Edits to an antibody Fv against a putative pterin-4-alpha-carbinolamine dehydratase

The target is a putative pterin-4-alpha-carbinolamine dehydratase from Limnohabitans.

Target sequence: MRAEKLNAAQIQEAVAKLDAWTLDTDTNTIEKTWTFDSFPTAMAFFAQAGALAERLDHHPEFLSTYTRMRVRLWTHDVNGLTHLDFELATAIDHLVATEFSQRVRSTEPPCA

Starting Fv, numbered sequentially along each chain: VH: EVTLKESGPALVKPTQTLTLTCTFSGFSFSTSGLGVGWIRQPPGKALEWLANIYWRDRKHYNPSLKNRLTISKDTSKNQVVLTMTNMDPVDTATYYCARSVGGLLDVWGQGTMVTVSS VL: DIQMTQSPSSLSASVGDRVTITCLASEDVGILLAWYQQKPGKAPKLLIYAFSMLLSGVPSRFSGSGSGTDYTLTISSLQPEDFATYYCQQNLRVSLTFGGGTKVEIK

Computed backbone of the complex, before any changes:
């Protein structure tokens, strides 16, 4: 229902409503990285974010490195961003705030 | 351990400006993605959202009240201030502040009752 | 603004009953719907976010479901402590809106 590809102006407006999600205009993706206080916490986050994604039938890319978890979102069918990507990004932020806020050490990308 | 507490006058006269302060602990605006919102509830009535402010000073106001509302923050004091101009008896309500994450209000203060009457 | 309409406005039920509260949005709110519980004289308390995600510490008898414009809060076996008013809220738009509330009274 909200699977239509967004234009550049719509994307900028939607990204402005999010906090700490990064837009990559070359790949038409948004992403955010969390560093948790432990590997078990990172795995718990992955399991719960995955369950949330499954309920929405909209699945992100996850990249797990020890205590760090990167989530990257786009809509494969349109090779770009849709409202579903921003809805899921918002819901993942809700999950972190409500269930993991005391267990997050940072939201910065790791050094390369 | 996140807590929020509202403070301000219990009584305001019509046409006066209401100033409310939300003092919070257990989080700070240095944490990405967090904000504080204000919500009011007239006695026996539904909840009405007023305004939000987030860590990068992004602000949103209820469109029906935007001409009367100003929200600001003091990061060093862990405080958020709401001002509402030209108060009227219909603005009598309990005023709450709450932590906001993308519009989700996950922790609320106890509320403060504000009565507007002559 | 997205208008949120709750029904019923009030209901009475017995301990152990299954209670269903509905919330209709004037526009599709997707997944960004929350449910709050408010007991008399107290601040609201978040129960459910992302339409169906139960907040940790909330009893499993509470559940949320729905899609698009139609959402439901269900209490599978009503308990005495569930006497409260329940509010839905959309957070799809920056302008947040609540339903009118549903008061649940125990017979």
């Amino acid at each position: 229902m909200r699977a239509e590809k967004l234009n550049a102006a719509q994307i900028q407006e939607a990204v402005a409503k999010l906090d700490a999600w990064t837009l990559d205009t070359d790949t038409n993706t948004i992403e955010k990285t969390w560093t948790f206080d432990s590997f078990p916490t990172a795995m718990a986050f992955f399991a719960q974010a995955g369950a949330l994604a499954e309920r929405l039938d909209h699945h992100p890319e996850f990249l797990s490195t020890y205590t760090r978890m990167r989530v990257r979102l786009w809509t494969h069918d349109v090779n770009g961003l849709t409202h579903l990507d921003f809805e899921l990004a918002t819901a993942i932020d809700h999950l972190v705030a409500t269930e993991f806020s005391q267990r997050v050490r940072s939201t910065e990308p790791p050094c390369a | 351990e996140v807590t929020l507490k509202e403070s301000g006058p219990a009584l305001v006269k019509p046409t006066q400006t209401l100033t409310l302060t939300c003092t919070f602990s257990g989080f700070s605006f240095s944490t990405s993605g967090l904000g504080v919102g204000w919500i009011r509830q007239p006695p026996g009535k539904a909840l009405e959202w007023l305004a939000n402010i987030y860590w990068r000073d992004r602000k949103h106001y209820n469109p029906s009240l935007k001409n009367r509302l100003t929200i600001s923050k003091d990061t060093s004091k862990n405080q958020v201030v709401l001002t509402m101009t030209n108060m009227d008896p219909v603005d009598t309500a309990t005023y709450y502040c709450a932590r906001s994450v993308g519009g989700l209000l996950d922790v609320w203060g106890q509320g403060t009752m504000v009565t507007v009457s002559s | 603004d997205i208008q949120m309409t709750q029904s019923p406005s009030s209901l009475s039920a017995s301990v152990g009953d299954r209670v269903t509260i509905t919330c209709l949005a004037s526009e599709d709110v997707g997944i960004l719907l929350a449910w709050y519980q408010q007991k008399p004289g107290k601040a609201p308390k978040l129960l459910i976010y992302a339409f169906s995600m139960l907040l940790s510490g909330v009893p499993s008898r509470f559940s949320g479901s729905g899609s698009g414009t139609d959402y439901t809060l269900t209490i599978s076996s009503l308990q005495p402590e569930d006497f409260a008013t329940y509010y839905c809220q959309q957070n799809l738009r920056v302008s947040l809106t609540f339903g009118g509330g549903t008061k649940v009274e125990i017979k």

All structures, and all judgments of whether an edit strengthens, weakens or maintains binding, are computed rather than measured.

The first mutant changes heavy-chain V to Y at position 101 and light-chain S to W at position 52. V101 rests against target D93, H94 and A97, and S52 hydrogen-bonds to target R55. In predicted binding, the pair is a large step backward from the starting baseline. Y101 keeps a backbone hydrogen bond to H94 but packs only against A97, W52 lies against target L52 and R55, and heavy-chain R58 loses its bonds to target K17 and D19. Either large ring may displace the binder.

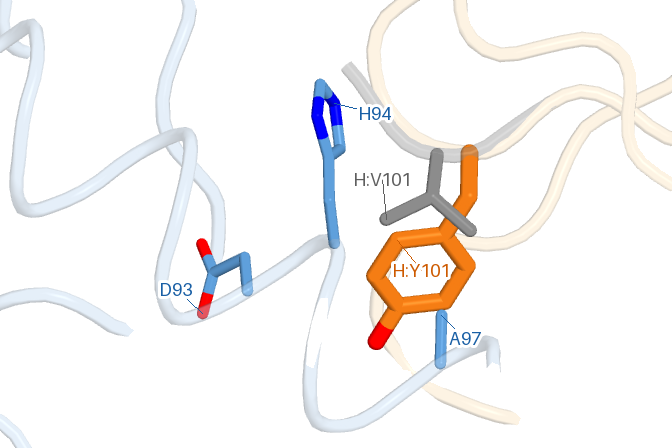
Heavy-chain V to Y at position 101, with the old side chain gray, the new one orange and target D93, H94 and A97 blue. The close-ups each come from a single predicted structure, whose polar contacts are dashed; the text goes by what most predictions agree on, which may be fewer bonds.

The next mutant changes L to F at both heavy-chain position 104 and light-chain position 55, where the leucines touch target H94 and T98, respectively. With these edits, the Fv is expected to bind far less avidly. No reliable bound arrangement emerges, so crowding by the rings is only a conjecture.

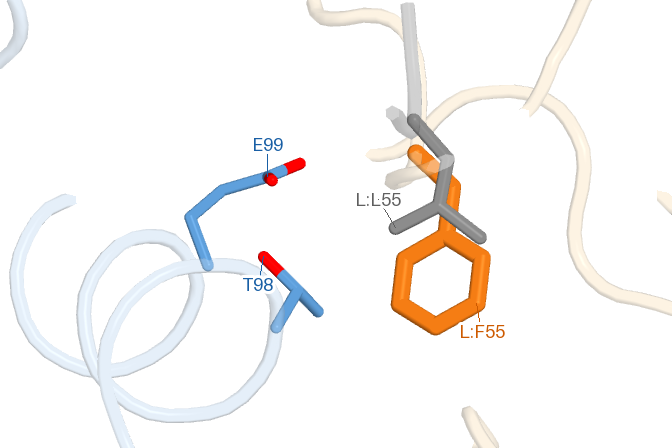
Light-chain L to F at position 55, overlaid on the baseline pose near target T98 and E99.

Two light-chain edits follow, Y to K at position 49 and L to D at position 92. The framework residue Y49 contacts target H94 and L95, while L92 contacts target E87. Predicted binding is severely impaired. The complex is too uncertain to interpret, although losing aromatic packing and placing an acid near E87 are both plausible costs.

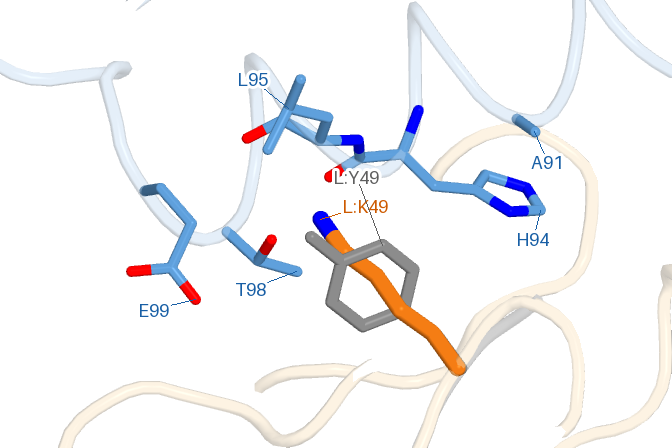
Light-chain Y to K at position 49, overlaid on the baseline pose near target H94, L95 and T98.

Heavy-chain G to R at position 33 alters a CDR-H1 residue that grazes target D19. The computed verdict is detrimental. R33 packs against target D19 and A20, but light-chain L92 loses its packing with target E87, suggesting that accommodating the long side chain disturbs the fit elsewhere.

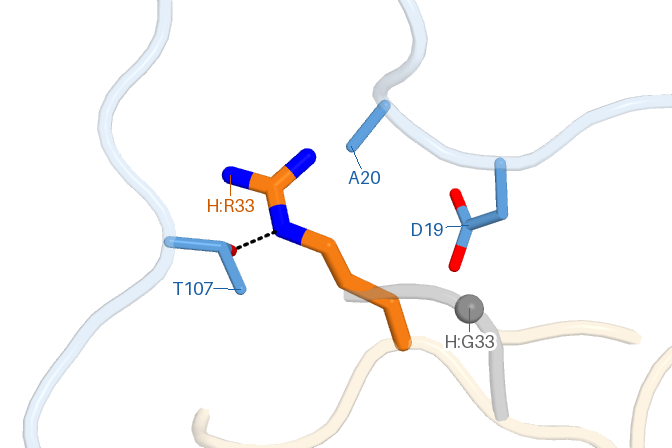
Heavy-chain G to R at position 33, with target D19, A20 and T107.

Light-chain N to P at position 91 replaces a CDR-L3 residue in marginal contact with target H94. In modelled binding, this is an improvement, and the mutant becomes the baseline. P91 packs against H94 and its backbone hydrogen-bonds to target K17, although light-chain S56 loses a backbone bond to target E99 and light-chain L92 its packing with target E87. Proline may supply a compact nonpolar surface while steadying the loop.

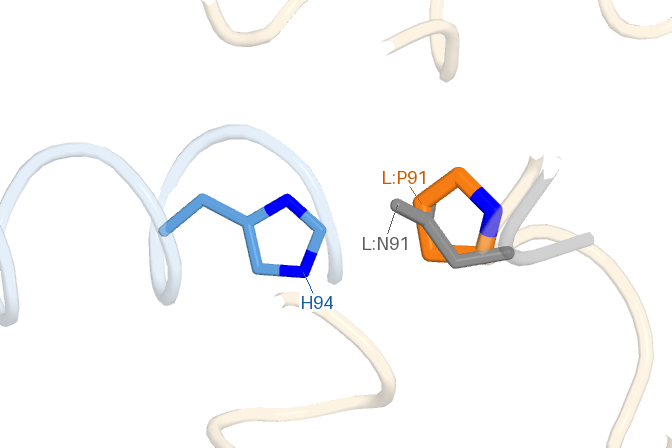
Light-chain N to P at position 91, with target H94.

On this baseline, heavy-chain G to K at position 33 accompanies light-chain L to Y at position 32. G33 skims target D19, and L32 sits against target E87, T90 and A91. The Fv is predicted to bind much less avidly. Its placement is unresolved; either larger side chain might exceed the available space.

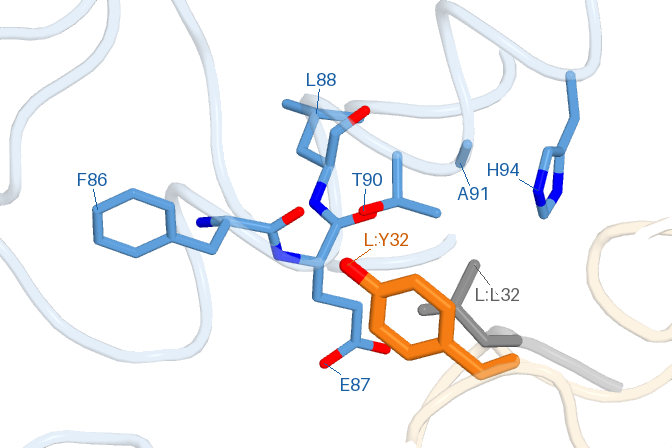
Light-chain L to Y at position 32, overlaid on the baseline pose near target E87, T90 and A91.

Another mutant pairs heavy-chain G to V at position 33, beside target D19, with light-chain D to E at position 28, which has no persistent contact in this baseline. Computed binding is impaired. V33 meets target D19 and D93, E28 remains unengaged, and light-chain Y49 gains a hydrogen bond to target T98. These contacts do not explain the decline.

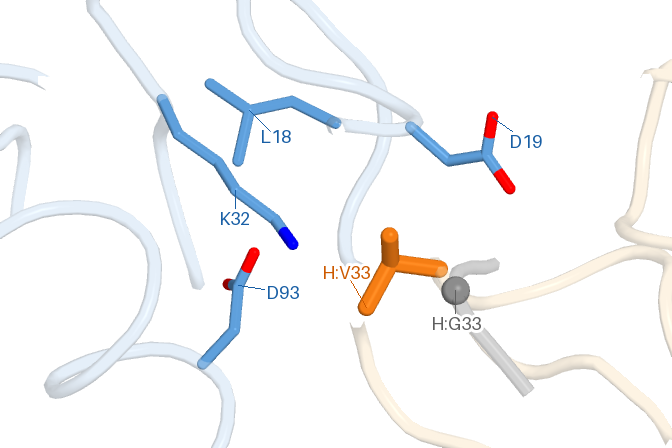
Heavy-chain G to V at position 33, with target D19 and D93.

Heavy-chain L to S at position 104 is combined with light-chain V to E at position 29. L104 leans on target H94, and V29 just reaches target E87. The predicted effect is strongly detrimental. No dependable pose is found, but lost nonpolar cover on H94 or repulsion from E87 could contribute.

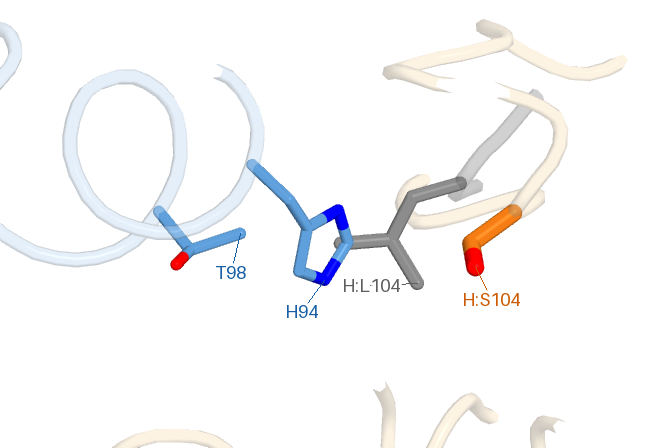
Heavy-chain L to S at position 104, with target H94 and T98.

Next come heavy-chain S to R at position 32 and light-chain Y to A at position 49. S32 brushes target D19, A20, K32 and T107, while Y49 packs against target H94 and L95 and hydrogen-bonds to target E99. In predicted binding, the mutant falls well behind the baseline. R32 forms a salt bridge with target E108, but A49 makes no lasting contact, heavy-chain V101 stops packing against H94, and light-chain M53 shifts from target L52 to L95. The new bridge probably cannot compensate for the missing ring.

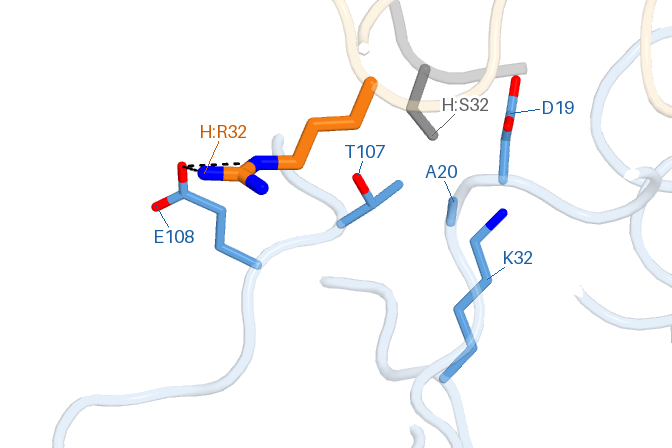
Heavy-chain S to R at position 32, with target D19, T107 and E108.

Light-chain R to A at position 93 shortens a CDR-L3 residue that grazes target K17. With this edit, the Fv is expected to bind much as before, and the baseline is retained. A93 makes the same glancing contact, so the arginine side chain appears to contribute little.

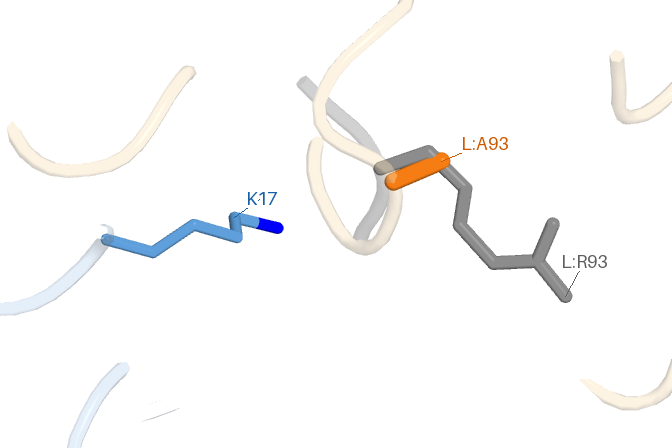
Light-chain R to A at position 93, with target K17.

Light-chain G to K at position 30 adds a side chain where CDR-L1 lightly touches target E87. Modelled binding is greatly impaired, and no trustworthy complex results. Although lysine complements the charge of E87, the loop may need glycine's small size or backbone freedom.

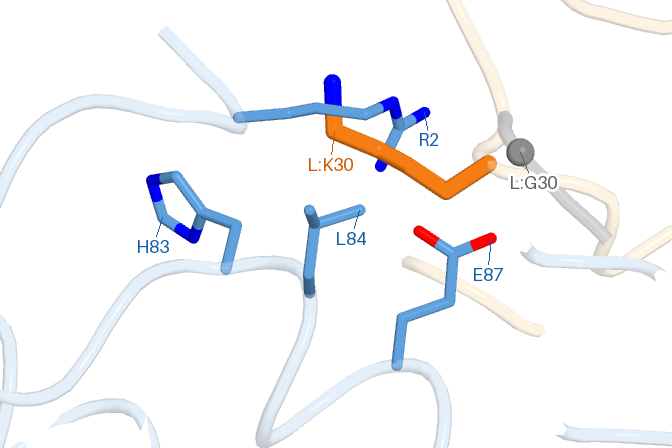
Light-chain G to K at position 30, overlaid on the baseline pose near target R2, H83 and E87.

Light-chain L to I at position 32 reshapes the side chain lying against target E87, T90 and A91. The computed verdict is unfavorable. I32 keeps these partners, but heavy-chain R58 loses its salt bridge to target D19, heavy-chain V101 its packing with target H94, and light-chain I31 its packing with E87. Branching nearer the backbone may change how the whole Fv seats.

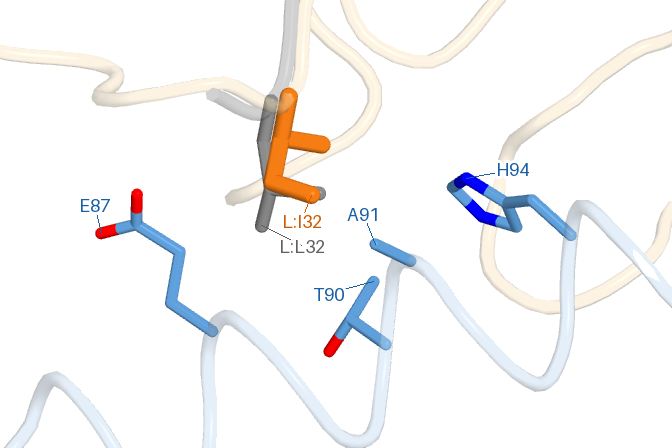
Light-chain L to I at position 32, with target E87, T90 and A91.

Heavy-chain L to M at position 104 is paired with light-chain S to G at position 56. L104 contacts target H94, and S56 skims target E99. In predicted binding, this is a step backward. M104 reaches target H94 and T98, and light-chain Y49 bonds to T98, but G56 has no stable contact and light-chain M53 stops packing against target L52. Added flexibility from either edit may outweigh the gains.

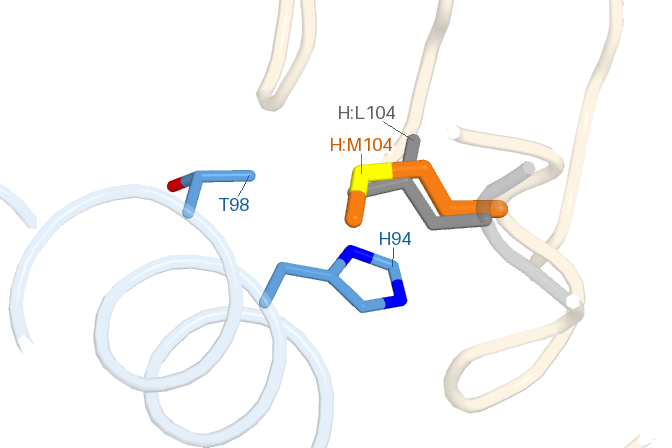
Heavy-chain L to M at position 104, with target H94 and T98.

A light-chain mutant carries I to K at position 31 and F to E at position 51. I31 packs against target L56, E87 and A91, with a backbone bond to E87, and F51 rests on target R55. The Fv is expected to bind about as avidly as before, so the baseline stands. K31 retains only L56, E51 forms a salt bridge with R55, and light-chain Y49 bonds to target T98. Gains and losses may cancel.

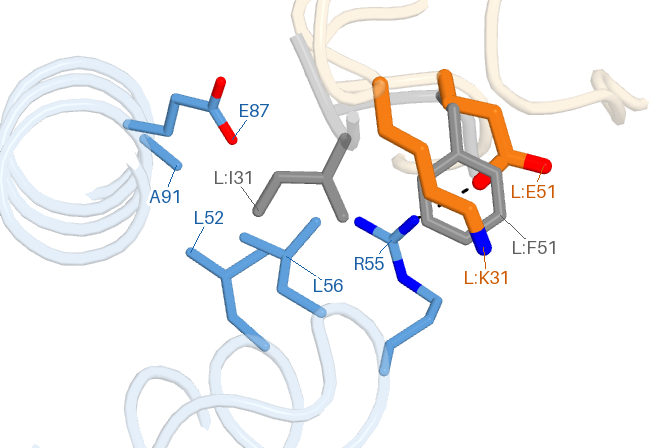
Light-chain I to K at position 31 and F to E at position 51, with target R55, L56 and E87.

Heavy-chain G to S at position 102 comes with light-chain S to D at position 52. The G102 backbone hydrogen-bonds to target H94, and S52 to target R55. Predicted binding is improved, and both edits enter the baseline. S102 keeps the backbone bond, while D52 packs against R55 and forms a salt bridge with it. Light-chain Y49 bonds to target T98, and light-chain I31 loses packing with target E87. Charge pairing is a plausible cause, though neither edit is tested alone.

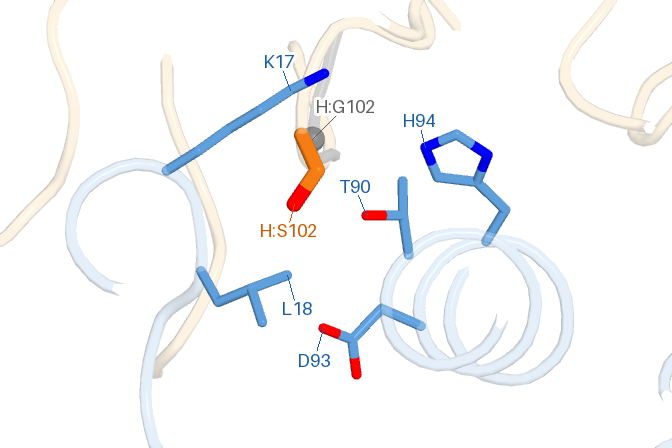
Heavy-chain G to S at position 102, with target T90, D93 and H94.

Heavy-chain G to I at position 33 revisits the glancing contact with target D19. The modelled effect is detrimental. I33 packs against target L18, D19 and D93, and the heavy-chain S32 backbone bonds to D19, but heavy-chain W55 loses its packing there. As with arginine, bulk at this position seems to disturb the existing fit despite adding contacts.

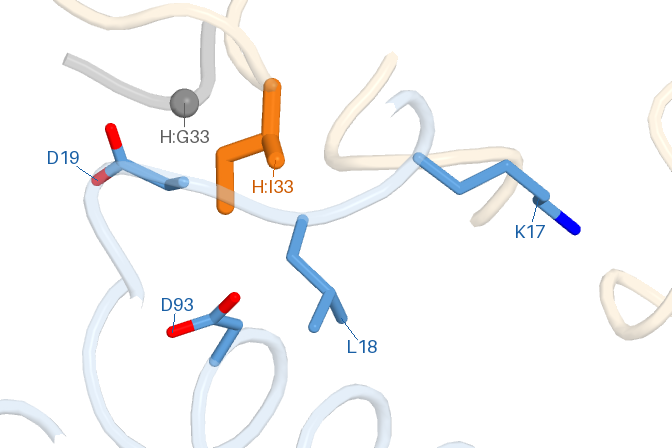
Heavy-chain G to I at position 33, with target L18, D19 and D93.

Heavy-chain V to A at position 101 is joined by light-chain L to Y at position 92. V101 packs against target D93, H94 and A97, while L92 now only brushes target K17. In computed binding, the pair improves on the baseline and is carried forward. A101 keeps just the backbone bond to H94, and Y92 lightly touches target K17, H83 and E87. Heavy-chain R58 and H60 gain hydrogen bonds to the backbones of target L18 and A16, respectively, and R58 also packs against L18, while light-chain I31 loses packing with target L56. Together the edits may let CDR-H2 settle closer.

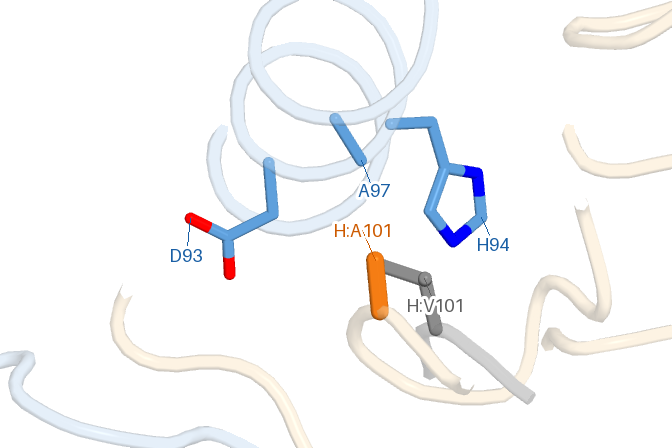
Heavy-chain V to A at position 101, with target D93, H94 and A97.

A heavy-chain mutant combines G to S at position 33 with W to R at position 55. G33 grazes target D19, to which W55 hydrogen-bonds. The Fv is predicted to bind roughly as before, and the baseline is kept. The S33 backbone bonds to D19, and the new arginine forms salt bridges with target D19 and E108. These gains may be offset as heavy-chain R58 loses packing with target A16 and L18 and heavy-chain H60 loses its bond to A16.

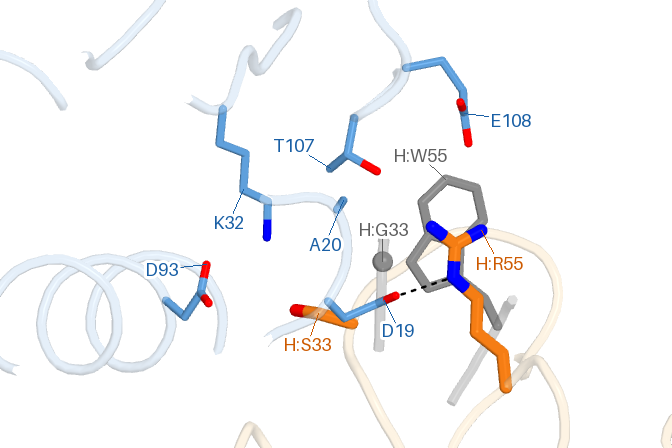
Heavy-chain W to R at position 55 and G to S at position 33, with target D19 and E108.

The best design carries heavy-chain A101 and S102 and light-chain D52, P91 and Y92. It is predicted to bind far better than the starting Fv, and its interface is modelled with confidence.

Final sequence: VH: EVTLKESGPALVKPTQTLTLTCTFSGFSFSTSGLGVGWIRQPPGKALEWLANIYWRDRKHYNPSLKNRLTISKDTSKNQVVLTMTNMDPVDTATYYCARSASGLLDVWGQGTMVTVSS VL: DIQMTQSPSSLSASVGDRVTITCLASEDVGILLAWYQQKPGKAPKLLIYAFDMLLSGVPSRFSGSGSGTDYTLTISSLQPEDFATYYCQQPYRVSLTFGGGTKVEIK

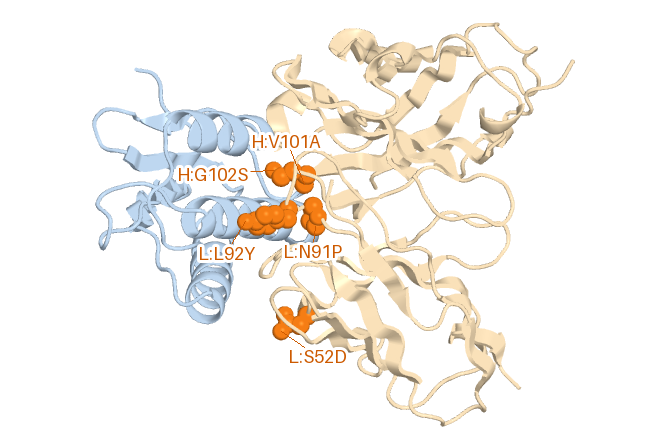
The whole final complex, with the target pale blue, the binder pale orange and side chains that differ from the start as orange spheres.

The predictions favor a binder that surrounds target H94 with nonpolar and aromatic packing from heavy-chain L104 and light-chain Y49 and P91, plus backbone hydrogen bonds from small residues at heavy-chain positions 101 and 102. Along the same target helix, E87, T90 and A91 suit leucine at light-chain position 32 better than isoleucine. Around this core, the favored design places acidic light-chain D52 against target R55, and hydrogen-bond donors at heavy-chain W55, R58 and H60 along target A16 to D19, with R58 also matching the charge of D19. Of the retained edits, only P91 is supported in isolation.

The predictions disfavor large side chains at heavy-chain position 33 and lysine in place of light-chain G30. Paired edits also caution against replacing light-chain Y49 or heavy-chain L104, introducing large rings at heavy-chain position 101 and light-chain position 52, or adding acids near target E87. Overall, they favor a close fit around target H94 over extra contacts at its margins.